# Minibinder variants against a bacterial polyketide cyclase

The target is a bacterial polyketide cyclase.

Target sequence: MSQSEILNRYLSAKNAGNPDGVAACFTDDASVHDERNTHEGRAAIRAWSADAIKRYRLQSTLVELAAKDNILTAQIRVQGDFAGSPATLEHQFTLQDDLIRRLEIS

Starting binder sequence: QKYMFIFEDDSYISVKQDDDNTLRAKPSKGEASILRNAGYEPIKSPDNLDDKIKSLLILMIEQALNQ

Modelled complex:
């Protein structure tokens, strides 16, 4: 599976409000690091996604993508029910075995 | 290697490989002639491109069509 396929799956699952689909994009030992929090493992990542979807009704649009080695760096516009929406945030995806091993959002 | 895929409405996706082998892809609007002057090759299909460039371009095309 190509590196771009997993990003497509992630964005599609996130925009569809499908936290199980989001979690399935990650490795078993993956982590998500947003602003001040780290979410470790698929169960925590599922909960993070489900809470964000429910609370903010997020929509994410890919603005620009850079790829080198096993790292995808995406500029993603996030729109939702939060102050400062829309915001373009950098998402750095570190891939392993065609899945996301680490996601860093800043 | 620099490519652009142009849609029917004259919007386009540019793809380039930097000197450090980073691939970059970006949807664009505006004058395609600026990109042609910068050496971007217009293409009608990703089919004959290197697999990494092809995969990146296909993703950007799918994202553009889903908007």
């Amino acid at each position: 599976m190509s590196q771009s396929e997993i990003l497509n799956r992630y964005l599609s699952a996130k925009n569809a409000g499908n936290p199980d689909g989001v979690a399935a994009c990650f490795t078993d030992d993956a982590s998500v690091h947003d602003e001040r929090n780290t979410h470790e493992g698929r169960a925590a990542i599922r909960a993070w996604s489900a809470d964000a979807i429910k609370r903010y009704r997020l929509q994410s649009t890919l603005v620009e993508l850079a790829a080198k080695d096993n790292i995808l760096t995406a500029q993603i516009r996030v729109q939702g029910d939060f102050a400062g929406s829309p915001a373009t945030l950098e998402h750095q995806f570190t891939l392993q075995d065609d899945l996301i091993r680490r996601l860093e959002i800043s | 290697q620099k490519y652009m895929f142009i849609f029917e409405d004259d919007s386009y996706i540019s793809v380039k490989q930097d000197d450090d082998n980073t691939l970059r892809a970006k949807p664009s609007k505006g004058e395609a002639s600026i990109l042609r002057n910068a050496g971007y090759e217009p293409i009608k299909s990703p089919d004959n491109l290197d697999d990494k460039i092809k995969s990146l371009l296909i993703l950007m095309i799918e994202q553009a069509l889903n908007q």

No binding measurements enter this account; every structure and outcome is a prediction.

## R to K at position 24, A to Q at position 25, S to V at position 55

Swapping in these residues is predicted to leave a far weaker binder than the starting design, the first reference. No reliable pose emerges. In the reference, binder R24 rests on target A66, while the backbones of binder A25 and S55 hydrogen-bond to target L65 and S4. Valine tends to suit helices poorly, but no change is isolated.

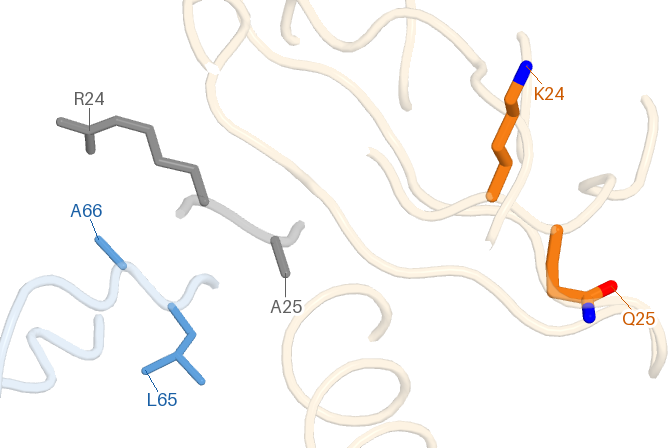
R to K at 24 and A to Q at 25, overlaid on the reference pose near target L65 and A66, with old side chains gray, new ones orange and target residues blue. These views use one predicted model apiece and draw its polar contacts as dashes; the description keeps to bonds found in a majority of the models.

## T to Q at position 22, Q to P at position 67

With both changes, the complex is expected to be much less stable, and its arrangement is uncertain. Binder T22 only grazes target A66 to K68, and the binder's terminal Q67 grazes target T61 and L62. Such faint contacts do not explain the loss.

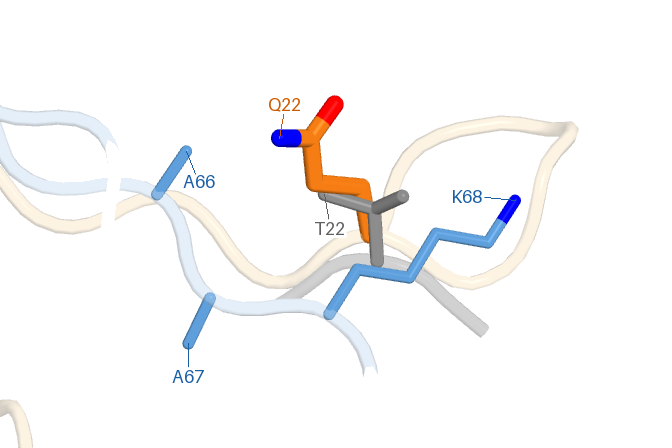
T to Q at 22, beside target A66, A67 and K68.

## L to F at position 23, Q to E at position 67

This variant's affinity is estimated to be far below the reference's, with no dependable pose. Binder L23 lies in the third strand and pairs with target A67 through backbone hydrogen bonding. A bulkier ring might disturb that strand, though the added terminal charge could also contribute.

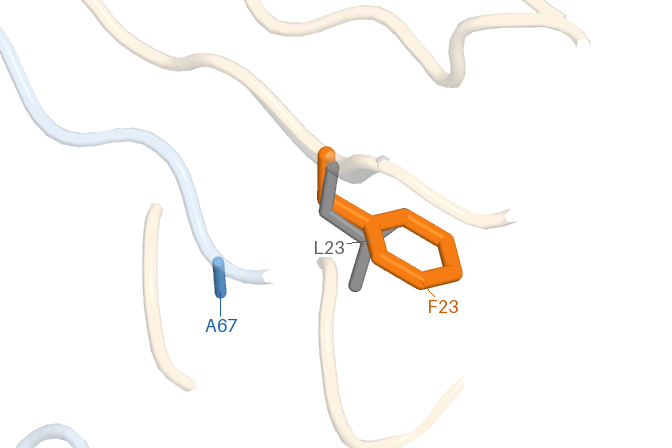
L to F at 23, beside target A67.

## D to L at position 20, K to S at position 26, S to N at position 55, L to A at position 56

Relative to the reference, predicted binding deteriorates sharply, and the binder cannot be placed reliably. Leucine cannot keep the salt bridge from binder D20 to target K68. Shortening binder K26 and L56 also trims side chains that lie against target E64 and L65, so the losses may add up.

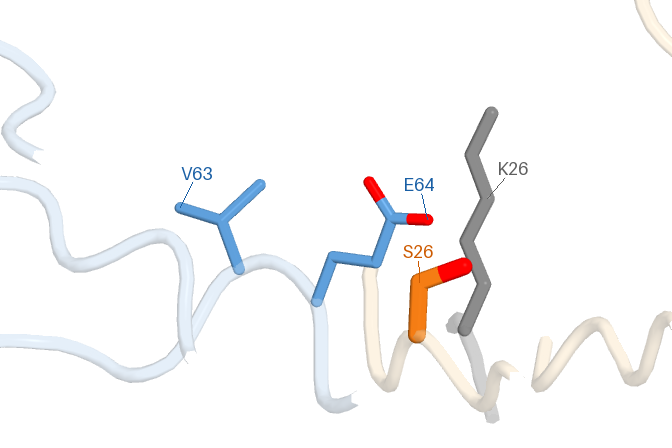
K to S at 26, beside target V63 and E64.

## D to N at position 20, M to E at position 60, E to Q at position 62

According to the prediction, these changes make the binder much worse at holding the target, leaving no trustworthy pose. Binder N20 lacks the charge that paired with target K68. In the binder's second helix, E60 puts a charge where methionine covered target L62, a plausible penalty. Binder E62 only brushed target N8.

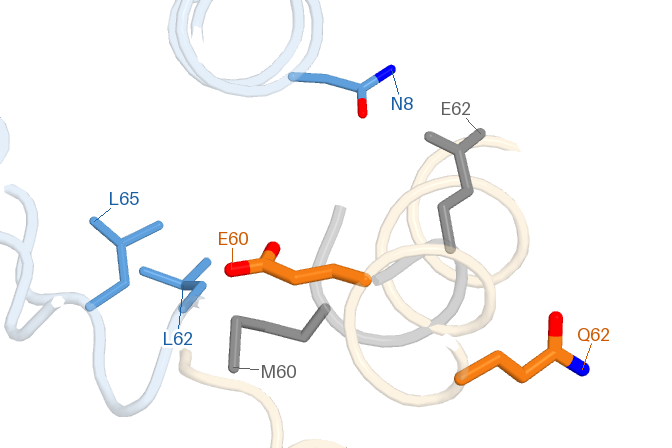
M to E at 60 and E to Q at 62, overlaid on the reference pose near target N8, L62 and L65.

## P to A at position 27, Q to H at position 63

Predicted binding improves, and this variant becomes the reference. Binder A27 forms a backbone hydrogen bond with target V63, which proline scarcely reached; having a backbone NH may let alanine extend the strand pairing.

Binder H63 retains glutamine's hydrogen bond to target N8 and its contact with L62. It adds packing against target N8, L11 and S12 and a backbone bond to L62, while binder S55 loses its bond to target S4. Either change could account for the gain.

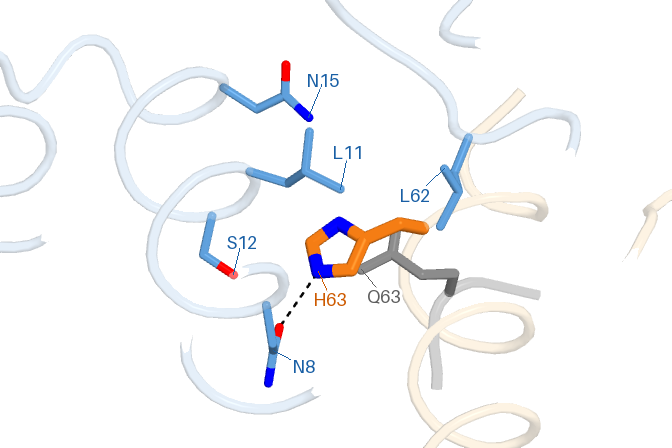
Q to H at 63, among target N8, L11, S12, N15 and L62.

## R to K at position 24, H to Q at position 63, A to V at position 64

Swapping in this set is expected to weaken binding greatly. Binder K24 still rests on target A66, but Q63 gives up histidine's contacts with target L11 and S12 and its backbone bond to L62. Binder V64 makes no lasting contact. Losing the ring is a plausible, unisolated cause.

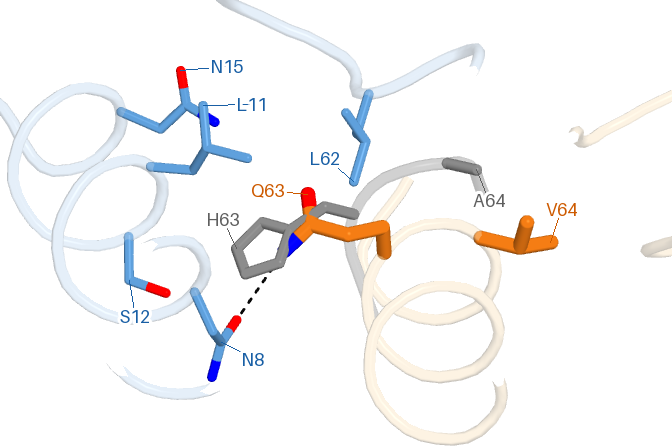
H to Q at 63 and A to V at 64, near target N8, L11, S12, N15 and L62.

## D to S at position 20, A to L at position 25, L to F at position 56

Once the binder acquires these changes, the modelled complex is more stable, and all three carry into the new reference. Binder L56 contacted only target L65, whereas F56 also reaches Q3, S4, A67 and L72. The ring appears to fill space between the target's helix and strands.

Binder L25 keeps the backbone bond to target L65, and binder S55 again hydrogen-bonds to target S4. The predicted gain comes despite binder S20 losing the salt bridge to target K68.

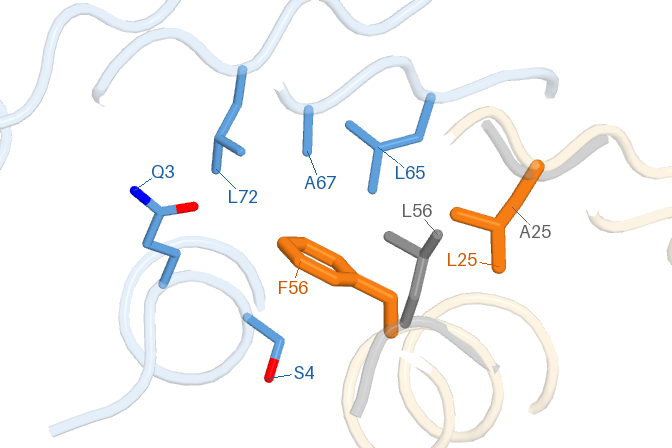
L to F at 56 and A to L at 25, near target Q3, S4, L65, A67 and L72.

## A to H at position 27, E to Q at position 62, H to Y at position 63, Q to E at position 67

Affinity is estimated to be close to that of the reference, which is retained. Binder H27 preserves the backbone bond to target V63. Binder Y63 loses the hydrogen bonds to target N8 and L62 but lies against L11, T61 and L62, suggesting that ring packing can compensate. Binder Q62 remains peripheral, and E67 loosens the contact with target T61.

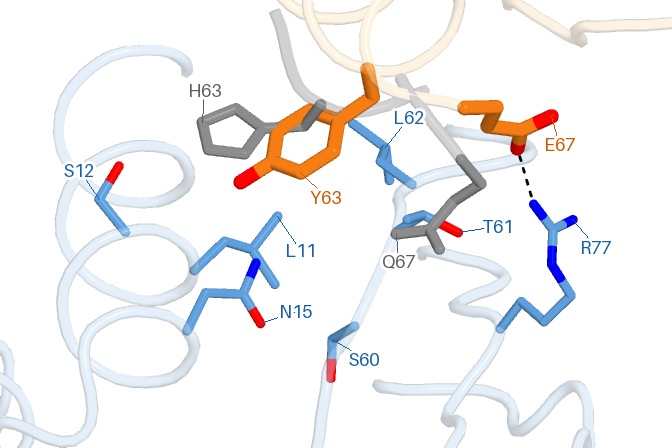
H to Y at 63 and Q to E at 67, near target L11, S12, T61, L62 and R77.

## L to K at position 25, F to A at position 56

Against the reference, computed binding deteriorates severely, with no credible pose. Alanine cannot span the patch from target Q3 to L72 that binder F56 covers. Binder K25 also brings a charge to the position paired with hydrophobic target L65. Both could be costly.

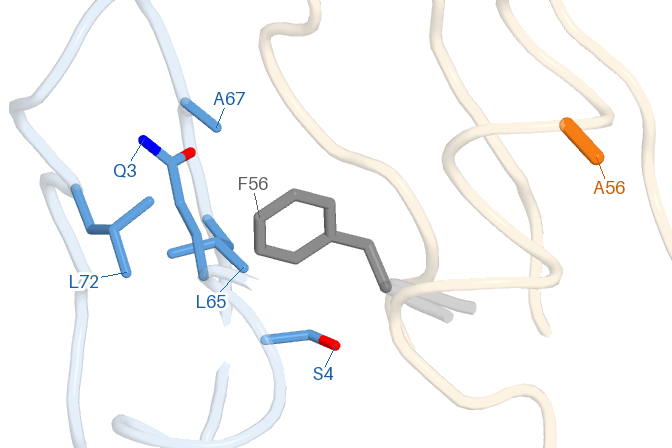
F to A at 56, overlaid on the reference pose among target Q3, S4, L65, A67 and L72.

## N to Q at position 21, L to A at position 25

The prediction makes this variant much worse at holding the target. Binder A25 still pairs with target L65, binder Q21 gains a backbone bond to target D69, and binder R24 gains a salt bridge to target E64. However, binder T22 and F56 lose their packing against target K68 and Q3, respectively. Leucine may help position these residues, though the contacts do not explain so large a drop.

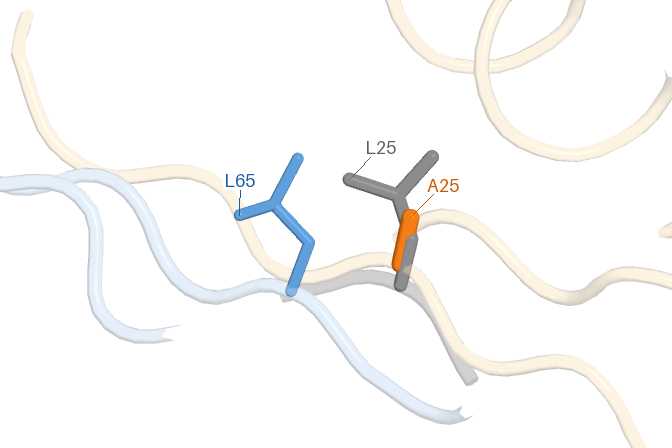
L to A at 25, beside target L65.

## N to Y at position 21, R to E at position 24, K to D at position 26, L to F at position 59

Predicted binding worsens greatly, and the pose is unresolved. Binder R24 and K26 lay against target A66 and E64, so their acidic replacements may be repelled by E64. Phenylalanine may also crowd the space binder L59 occupies among target S4, L7, N8 and L62. Binder N21 had little contact to lose.

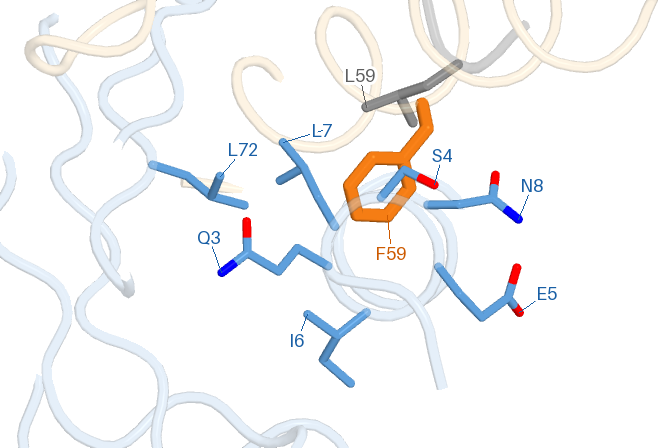
L to F at 59, overlaid on the reference pose near target S4, L7, N8 and L72.

## R to K at position 24, L to F at position 59

Swapping in this pair is predicted to give a far weaker binder. Binder K24 trades packing on target A66 for a salt bridge to E64. Binder F59 keeps target S4 and N8 but loses L7 and L62, suggesting a poorer fit than leucine. Binder T22 and Q67 also lose their packing against target K68 and T61.

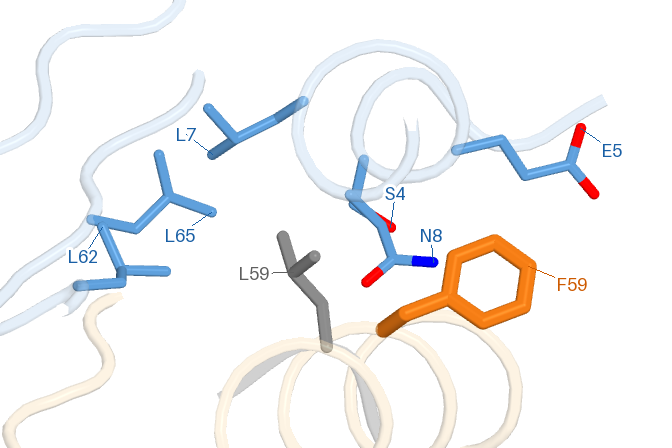
L to F at 59, near target S4, L7, N8, L62 and L65.

## I to E at position 6, S to D at position 20, N to D at position 21, I to V at position 43

With these changes the complex is expected to be more stable, and the variant becomes the reference. The restored binder D20 lies against target K68 and makes a backbone hydrogen bond to it, where serine hardly touched. Binder D21 only skims target A67, and binder positions 6 and 43 make no sustained contact. Acidic residues near the lysine may help, although no salt bridge is modelled and no change is isolated.

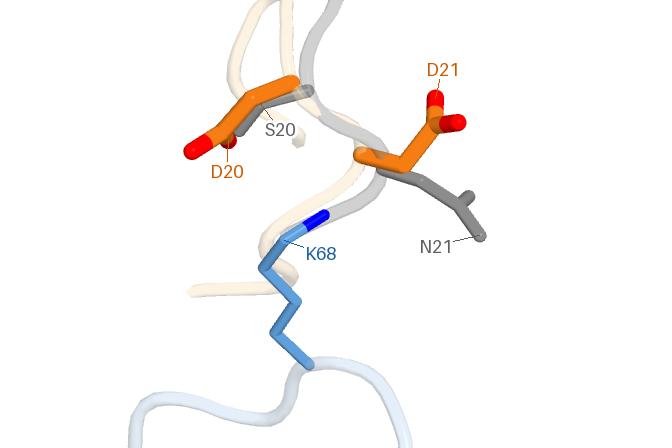
S to D at 20 and N to D at 21, beside target K68.

## L to H at position 23, L to A at position 25, A to N at position 27, E to M at position 62

Estimated affinity is lower than the reference's. All three altered strand positions keep their backbone bonds, and binder M62 stays peripheral. Binder M60 gains contact with target V63, but binder F56 loses target L72, and binder H63 loses target S12 and its backbone bond to L62. The strand's side chains may therefore help seat the helix.

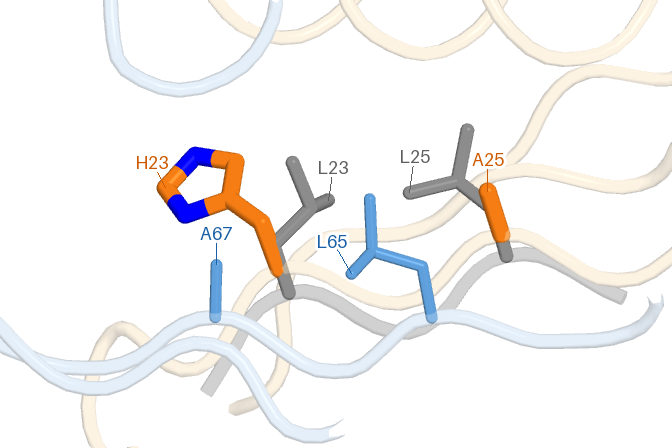
L to H at 23 and L to A at 25, beside target L65 and A67.

## F to R at position 56, H to V at position 63

Relative to the reference, predicted binding deteriorates steeply, with no reliable pose. Both rings of the contacting helix are removed. Binder R56 would put a charge against hydrophobic target L65, A67 and L72. Binder V63 cannot make a side-chain hydrogen bond to target N8 and is probably too short to reach L11.

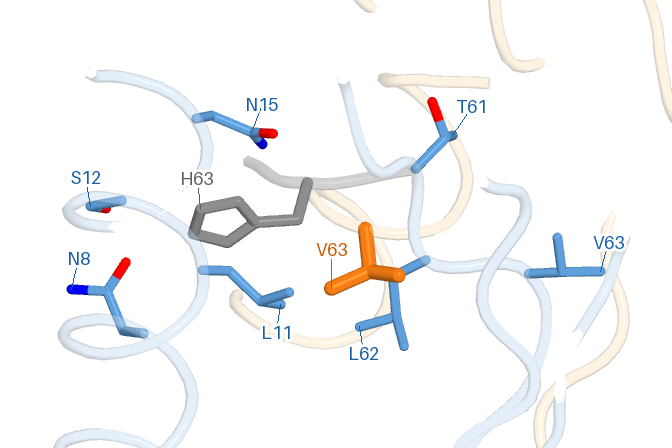
H to V at 63, overlaid on the reference pose near target N8, L11, S12 and L62.

## The resulting design

The best design is the last reference, predicted to bind far better than the start through a confidently modelled interface. It carries E6, D21, L25, A27, V43, F56 and H63, with position 20 back at aspartate.

Final binder sequence: QKYMFEFEDDSYISVKQDDDDTLRLKASKGEASILRNAGYEPVKSPDNLDDKIKSFLILMIEHALNQ

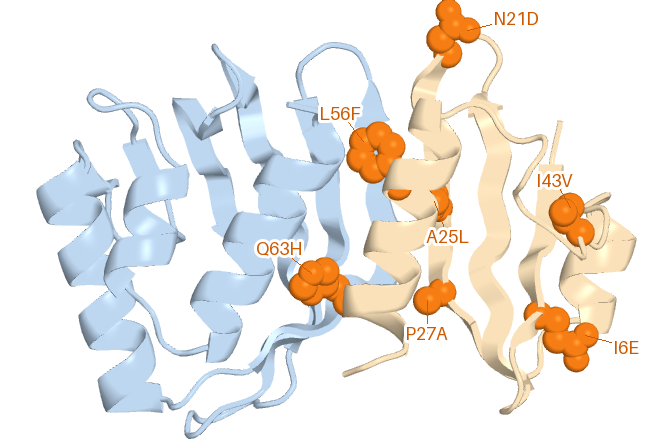
The final complex, with the target pale blue, the binder pale orange and side chains that differ from the start as orange spheres.

## What the predictions favor

The predictions favor a binder strand whose positions 23, 25 and 27 pair backbone to backbone with target A67, L65 and V63. Leucine is preferred at 23 and 25, and a non-proline residue at 27. Binder R24 and K26 rest on target A66 and E64, while D20 and T22 meet target K68.

On the binder's helix, they favor phenylalanine at 56 over target L65, A67 and L72, leucine at 59 against target L7 and L62, and methionine at 60 on target L62. Position 63 suits a ring that reaches target L11: histidine, which also hydrogen-bonds to target N8, or possibly tyrosine. Binder S55 adds a hydrogen bond to target S4.

Changes to avoid include alanine or arginine at binder position 56, phenylalanine at 59, a charge at 60, acids at 24 and 26, lysine at 24, and replacing the leucines at 23 and 25. Because every variant combines changes, these single-position preferences remain inferences.